The starting design is a 119-residue nanobody, modelled with its CDR2 against a helix of the target and its CDR3 reaching across neighbouring loops toward the target's C-terminal segment. The target is an NADPH-dependent FMN reductase-like domain-containing protein from Alphaproteobacteria.

Target sequence: MRTLRIAVLVGSARPGSLNRSLAAAMMRLASEDLSFAVPLIDDLPLFDQDVLAAGLPPQVRRLWTEIDAVDGVLIVTPEHNRSITALLKNALDWLSRPAGANAWTGKPVAIAGASAGRLGTVAAQQHLRAILGYLDMPTMGQPEVYLTLTPGLITPDGEITDATTKAFLLGYMQKFHRWIRHHAKAAEPAQA

Starting nanobody sequence: QVQLQESGGGLVQAGGSLRLSCAASGFTFEISSAGWYRQAPGKEREFVAWISPQGWTDYADSVKGRFTISRDNAKNTVYLQMNSLKPEDTAVYYCARRVKTSRSRRDYWGQGTQVTVSS

Folding the sequences together gives this model.
Amino acid sequence: MRTLRIAVLVGSARPGSLNRSLAAAMMRLASEDLSFAVPLIDDLPLFDQDVLAAGLPPQVRRLWTEIDAVDGVLIVTPEHNRSITALLKNALDWLSRPAGANAWTGKPVAIAGASAGRLGTVAAQQHLRAILGYLDMPTMGQPEVYLTLTPGLITPDGEITDATTKAFLLGYMQKFHRWIRHHAKAAEPAQA
Amino acid sequence: QVQLQESGGGLVQAGGSLRLSCAASGFTFEISSAGWYRQAPGKEREFVAWISPQGWTDYADSVKGRFTISRDNAKNTVYLQMNSLKPEDTAVYYCARRVKTSRSRRDYWGQGTQVTVSS
């Protein structure tokens, strides 16, 4: 078997964000058969048709190549105004253009999110599912991660202090591994 | 049917160079992404280099500055120029091609070519 390469898109640029801590925790729980990278998405210019017409910015070309090369994507997002962040939407927009150069199509993906509020990013994730459906990304449906983060639940380095939360996220990462491997295998021609 | 054939492997002294080739044959002539992976004995197959249809490249940290991936679309061939080779570069090197259509993605793998770097 080969190591599956995963790009983790964190919808917040802030170094101490809840969702960076959640992403760190999820990566820490994953099988060693998954290799993770956390590409920069906060260095992209805002999407602009005229900028695109003049040629893809270097940061967009870098991200495009990073996403094109991986086997799957994990998106970990806060909720801003009942939706995903502007930062995340901008990355999704850039790599869907131009036609025929779409890095997202067929790339398997899963979603998680955390907030201090009771909804745990549920509204953002519903918007995101519609976006990913349009981008034709096979999206893992269950389980869903709508996490309410209380102080100390996840340390800055990704240690989970609650056994029930840890067990849940461990199971999620195990299903995520199977989801990505299923789609990687389905993309390979059948062996004779 | 699509076939990928690697060539250019062999035995080389540390500090030396090799150029690997991956020629594709079959009915598929679409522009594709391509890459190289390698597998040392007892290890998982690991990423080495990647090139997009537009010629944009990405490299594993362990090979940056030493390896260069390129493509010749007229010959449907992808190359890996390997310079300043080290014993830890010893592995079977596999070519991969990622072909997208409007409805599917297909990932093809070659059979592999042995690279051995002696000290």

Residues are numbered sequentially along each chain, without an antibody numbering scheme, and belong to the nanobody unless assigned to the target. Every structure and binding effect described here is predicted by computation, not measured.

In CDR2, W56 lies against target L56, R61 and W64, the last of which also meets the nanobody's S52 and P53. Target D68 is a polar hub, with hydrogen bonds from S33 and W50 and a salt bridge to K100. In CDR3, R98 pairs with target D71, while R105 sits near the similarly charged target K107. D107, Y108 and framework W109 meet the target's tail. This is the first working design, and each trial modifies the working design and is compared with it.

## Trial 1: R106Y

The CDR3 replacement R106Y ranks worse and is not kept. The arginine only grazes target A187, and the tyrosine finds no lasting partner. P53 also loses target W64, and W109 loses its packing and hydrogen bond with target E188, so the ring appears to bring costs without compensation.

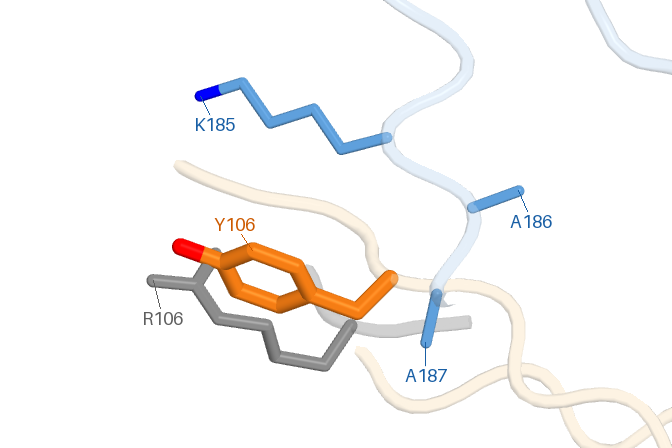
R106Y near target K185, A186 and A187, with the old side chain in gray, the new one in orange and target residues in blue. Only one of the repeated predictions is pictured each time, with dashes for its possible hydrogen bonds; a bond that most other predictions lack is treated as absent in the text.

## Trial 2: R103Y/R105I

With R103Y/R105I in CDR3, the nanobody ranks better and becomes the working design. R103 has no stable contact, whereas Y103 rests on target D136, M137 and P138 and hydrogen-bonds through its backbone to target H183. I105 removes a positive charge beside target K107, packs against target D71 and A184, and pairs with the backbone of target H183. D107 gains a salt bridge to target R2, although contacts with target E188 and P189 disappear. Less repulsion and more packing plausibly explain the gain, but neither replacement can be credited alone.

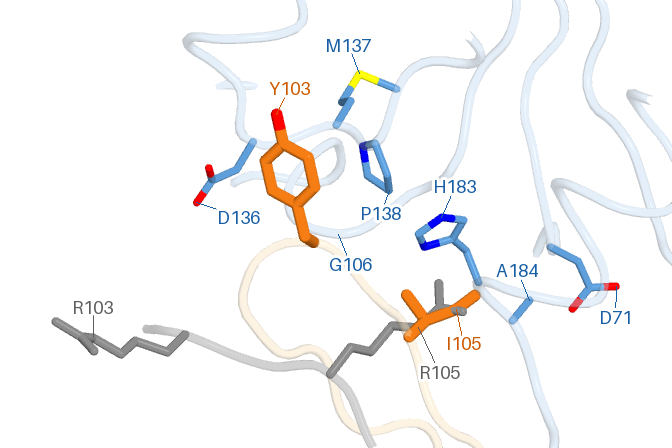
R103Y/R105I with target D71, D136, M137, P138, H183 and A184.

## Trial 3: W56F

W56F ranks far worse and is discarded. The CDR2 tryptophan spans target L56, R61 and W64, while the variant cannot be placed reliably on the target. A smaller ring may cover too little of this patch.

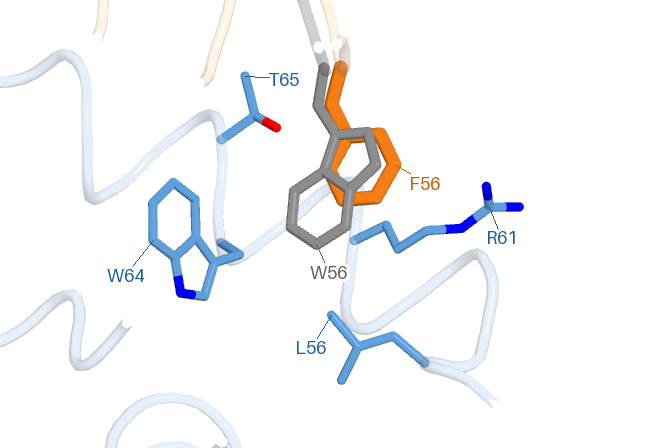
W56F beside target L56, R61, W64 and T65.

## Trial 4: R106Y

Applied to the current working design, R106Y ranks better and is carried forward. Where the arginine leans on target A187, the tyrosine lies against target K185, whose long aliphatic stem can support a ring. I105 also gains a backbone hydrogen bond with that lysine. The contrast with trial 1 suggests that the neighbouring replacements position the loop to make use of the tyrosine.

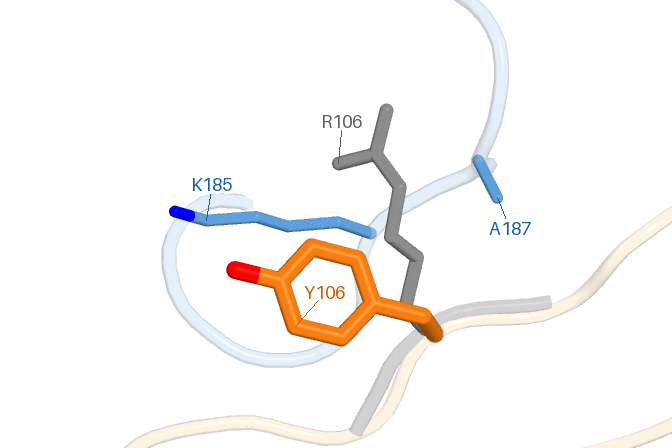
R106Y with target K185 and A187.

## Trial 5: I105L

I105L leaves the ranking about level, so isoleucine stays. Both isomers touch target D71 and A184 and pair with the backbone of target H183 and K185. Leucine also reaches target G106, K107 and P108, while R98 loses its hydrogen bond to target A69. Either aliphatic shape seems acceptable, and the wider reach brings no clear advantage.

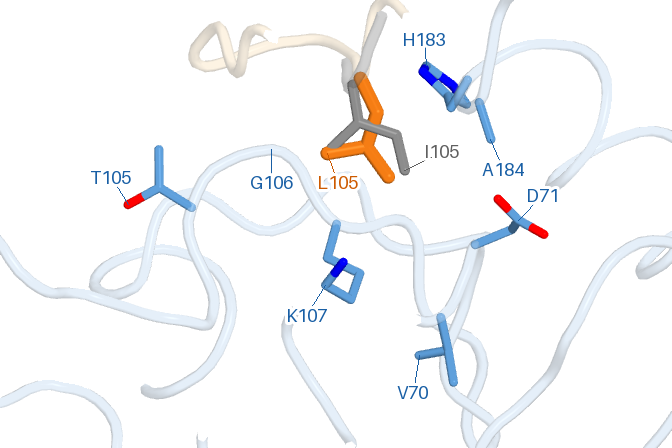
I105L among target D71, G106, K107, H183 and A184.

## Trial 6: R98Y

The design carrying R98Y ranks far worse and is set aside. Despite lying near the positive target R2 and K107, R98 forms a salt bridge with target D71 and hydrogen bonds to the backbone of target D68, A69 and V70. Tyrosine has neither the charge nor the multiple donors for this network, which probably explains why no dependable binding geometry emerges.

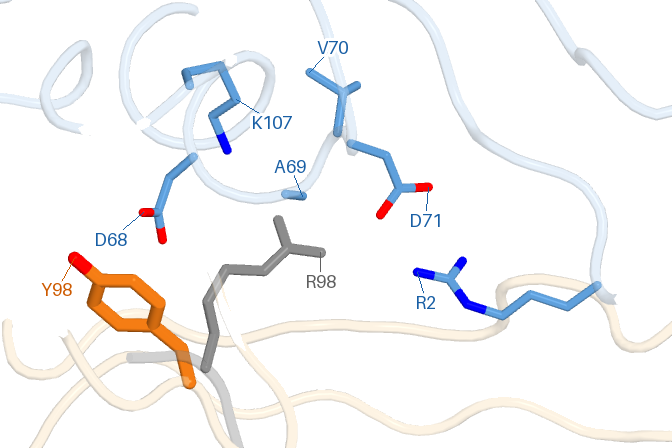
R98Y laid onto the earlier design's pose, with target R2, D68, A69, V70, D71 and K107.

## Trial 7: Y108I

At the end of CDR3, Y108I ranks far worse, and tyrosine is retained. Y108 rests on target A187, whereas the isoleucine variant has no trustworthy placement. That modest contact does not by itself explain so large a drop.

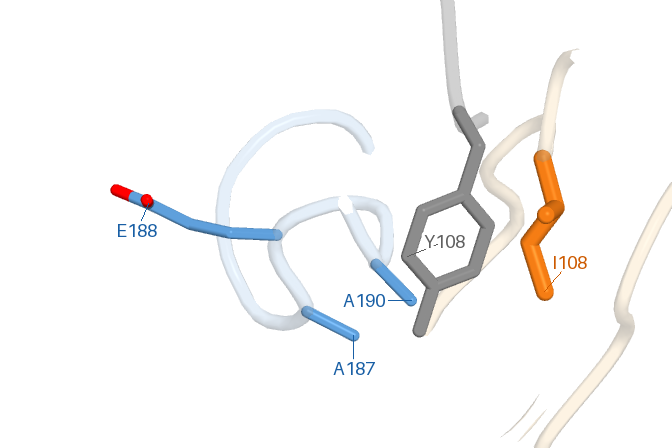
Y108I near target A187, E188 and A190.

## Trial 8: W56F/T101L

Together, W56F/T101L rank worse and are not adopted. F56 keeps target L56 and R61 but loses target W64. In CDR3, the backbone hydrogen bond between T101 and target G106 gives way to glancing contact with target T105 and G106. Either loss could matter. The decline is milder than in trial 3, but the background also differs, so T101L cannot be called a rescue.

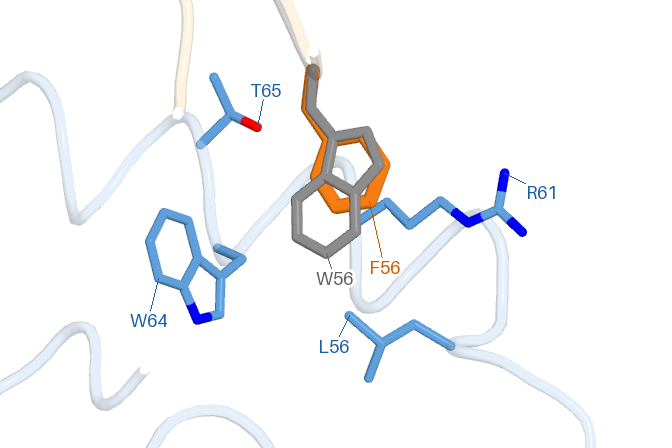
W56F with target L56, R61, W64 and T65.

## Trial 9: Q54F

Q54F in CDR2 ranks far worse and is dropped. In the working design, Q54 sits against target W64; with phenylalanine, the arrangement of the complex becomes uncertain. A rigid ring may not fit where a flexible polar side chain does, even beside an aromatic partner.

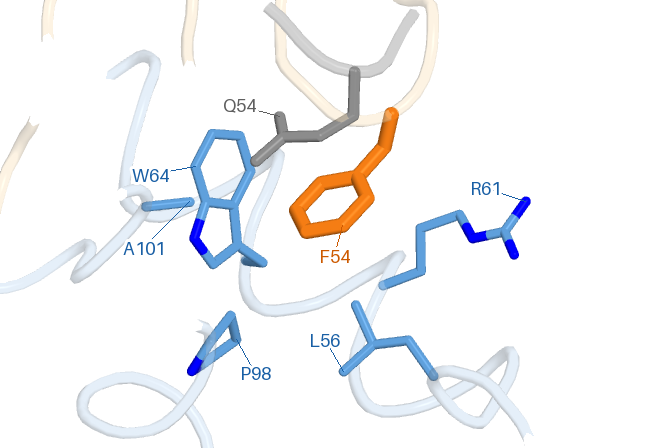
Q54F among target L56, R61, W64, P98 and A101.

## Trial 10: S33F

In CDR1, S33F ranks far worse, so serine remains. Its small hydroxyl hydrogen-bonds to target D68, and the variant yields no convincing complex. Phenylalanine removes that donor and probably crowds the carboxylate with nonpolar bulk.

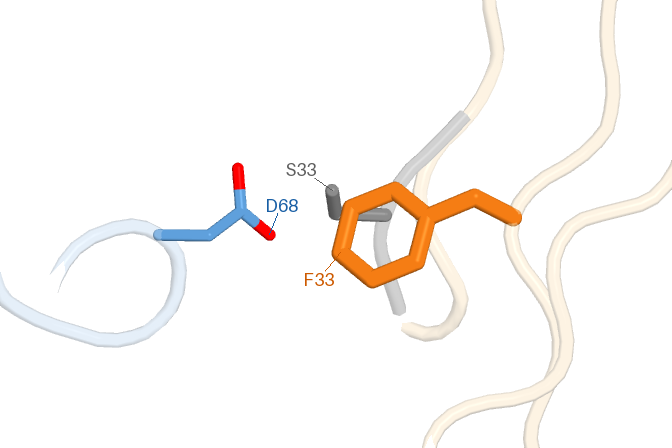
S33F beside target D68.

## Trial 11: D58L

The CDR2 replacement D58L ranks better and joins the working design. The aspartate's salt bridge with target R5 is exchanged for leucine packing against target E66, and K100 loses its salt bridge with target D68. Exposed ion pairs often contribute little because water competes for them, so nonpolar contact along the helix may be worth more here.

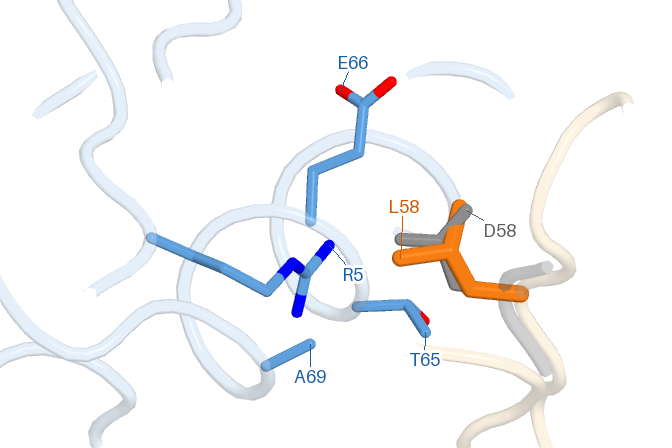
D58L with target R5, T65, E66 and A69.

## Trial 12: W50M

W50M ranks far worse and is rejected. The CDR2 tryptophan covers target D68 and A69 while hydrogen-bonding to the aspartate. Methionine keeps the packing and adds target T65, but loses the hydrogen bond. L58 also reaches target T65, and the salt bridge from K100 to target D68 returns. These gains apparently cannot replace the indole's donor and broad face.

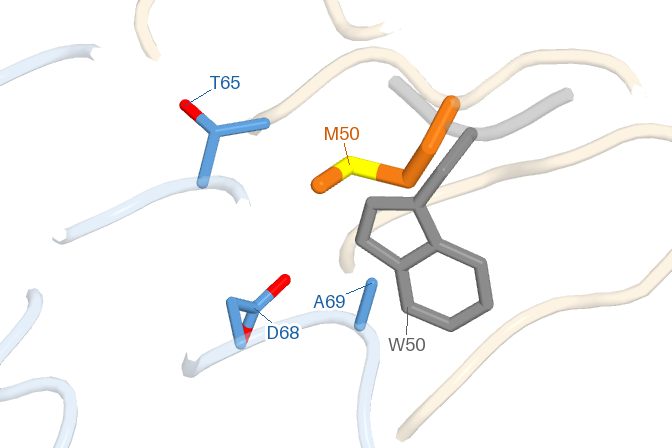
W50M against target T65, D68 and A69.

## Trial 13: W56Y/L58V

The pair W56Y/L58V ranks far worse, leaving the working design unchanged. Y56 retains target R61 and T65 but gives up target L56 and W64, while position 58 shifts from target E66 to T65. Q54 also loses target W64, and W50 no longer packs against target D68, although K100 regains its salt bridge there. Poorer coverage of the hydrophobic patch is a likely cause, but the two replacements cannot be separated.

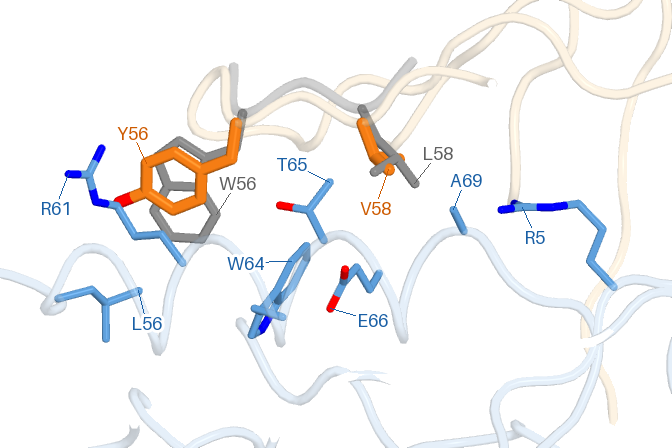
W56Y/L58V with target L56, R61, W64, T65 and E66.

## Trial 14: F27L/K100L

With F27L/K100L, the design ranks far worse and is not kept. F27 in CDR1 has no persistent target contact, while K100 hydrogen-bonds to the backbone of target N102, which a leucine side chain cannot do. The variant has no reliable docking arrangement, and either the lost bond or altered CDR1 support could be responsible.

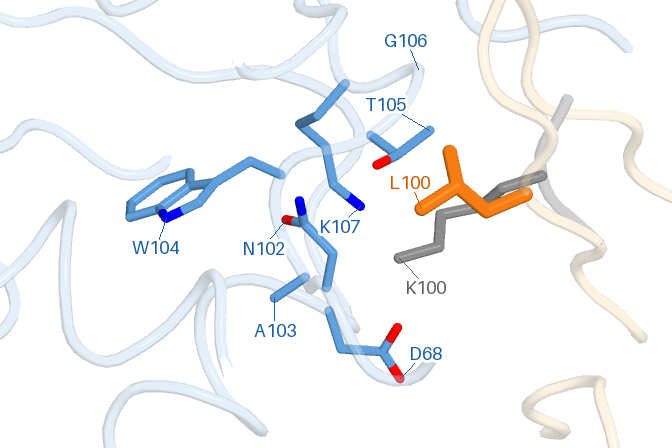
K100L laid onto the earlier design's pose, with target D68 and N102 through K107.

## Trial 15: G26M/W50F

G26M/W50F ranks far worse and is discarded. Position 26 in CDR1 makes no sustained target contact before or after. F50 touches target T65, D68 and A69 without the tryptophan's hydrogen bond, and K100 again pairs with target D68. The resemblance to W50M points toward the missing indole, though an effect of G26M on loop shape is not excluded.

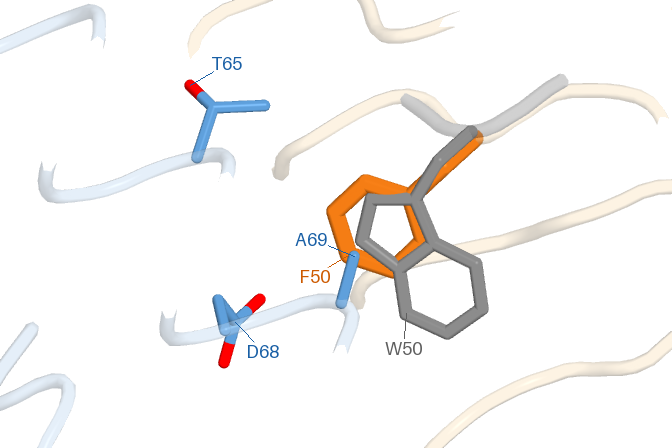
W50F beside target T65, D68 and A69.

## Trial 16: W50I/S102Y

The combination W50I/S102Y ranks far worse, and neither replacement is retained. I50 keeps target A69 but loses both packing and hydrogen bonding with target D68, and Q54 parts from target W64. In CDR3, S102 only brushes target D136, and Y102 adds similarly faint contact with target T105 and G106. The losses fit the other position 50 variants, although the tyrosine may contribute.

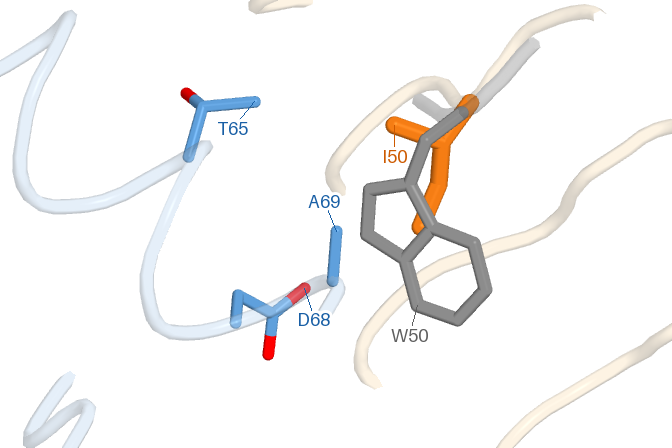
W50I with target T65, D68 and A69.

## Trial 17: W56Y/R98Y

W56Y/R98Y ranks far worse and is set aside. It removes both the indole spanning target L56, R61, W64 and T65 and the arginine engaging target D68 through D71, and no credible complex is predicted. R98Y alone is already very damaging in trial 6, so this says little about Y56 itself.

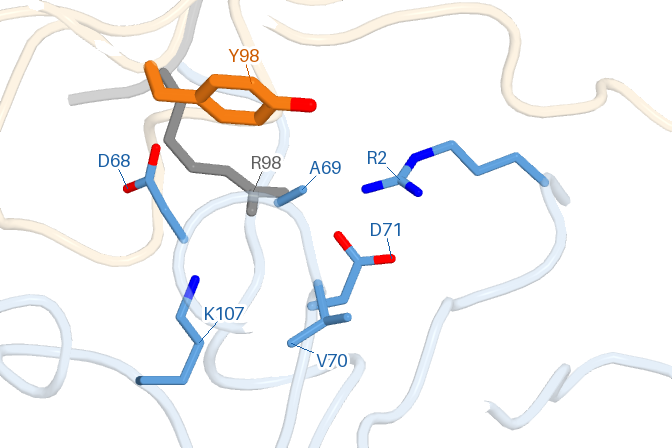
R98Y laid onto the earlier design's pose, near target R2, D68 through D71 and K107.

## The resulting design and the target's preferences

The best design comes from trial 11 and carries D58L/R103Y/R105I/R106Y. It ranks far better than the start, and its interface is predicted with confidence.

Final nanobody sequence: QVQLQESGGGLVQAGGSLRLSCAASGFTFEISSAGWYRQAPGKEREFVAWISPQGWTLYADSVKGRFTISRDNAKNTVYLQMNSLKPEDTAVYYCARRVKTSYSIYDYWGQGTQVTVSS

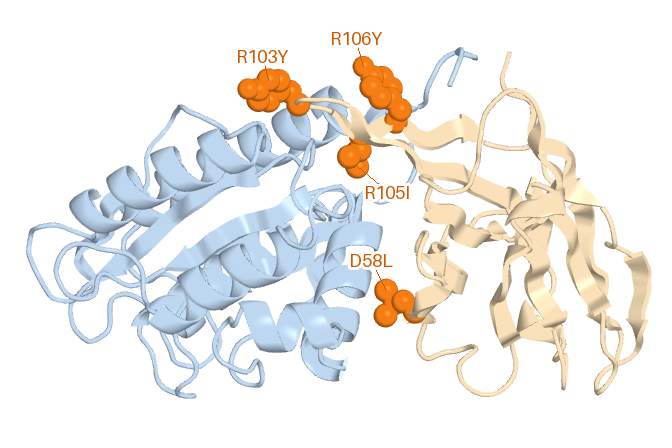
The whole final complex, with the target in pale blue, the nanobody in pale orange and the side chains of D58L/R103Y/R105I/R106Y as orange spheres.

The predictions favor a binder that meets the target's acidic stretch with hydrogen-bond donors: a small serine at 33 and a tryptophan at 50 for target D68, and an arginine at 98 for target D71 and the nearby backbone. Along the helix, they favor tryptophan at 56 over target L56, R61 and W64, and leucine at 58 against target E66.

In CDR3, they favor tyrosine at 103 together with isoleucine or leucine at 105, where the loop pairs with the backbone of the target's C-terminal strand. Tyrosine at 106 helps once Y103 and I105 are present, and Y108 is best retained, as is K100 on less direct evidence. The changes to avoid are smaller side chains in place of W50 or W56, phenylalanine at 33 or 54, tyrosine at 98 and, probably, positive charge at 105 beside target K107.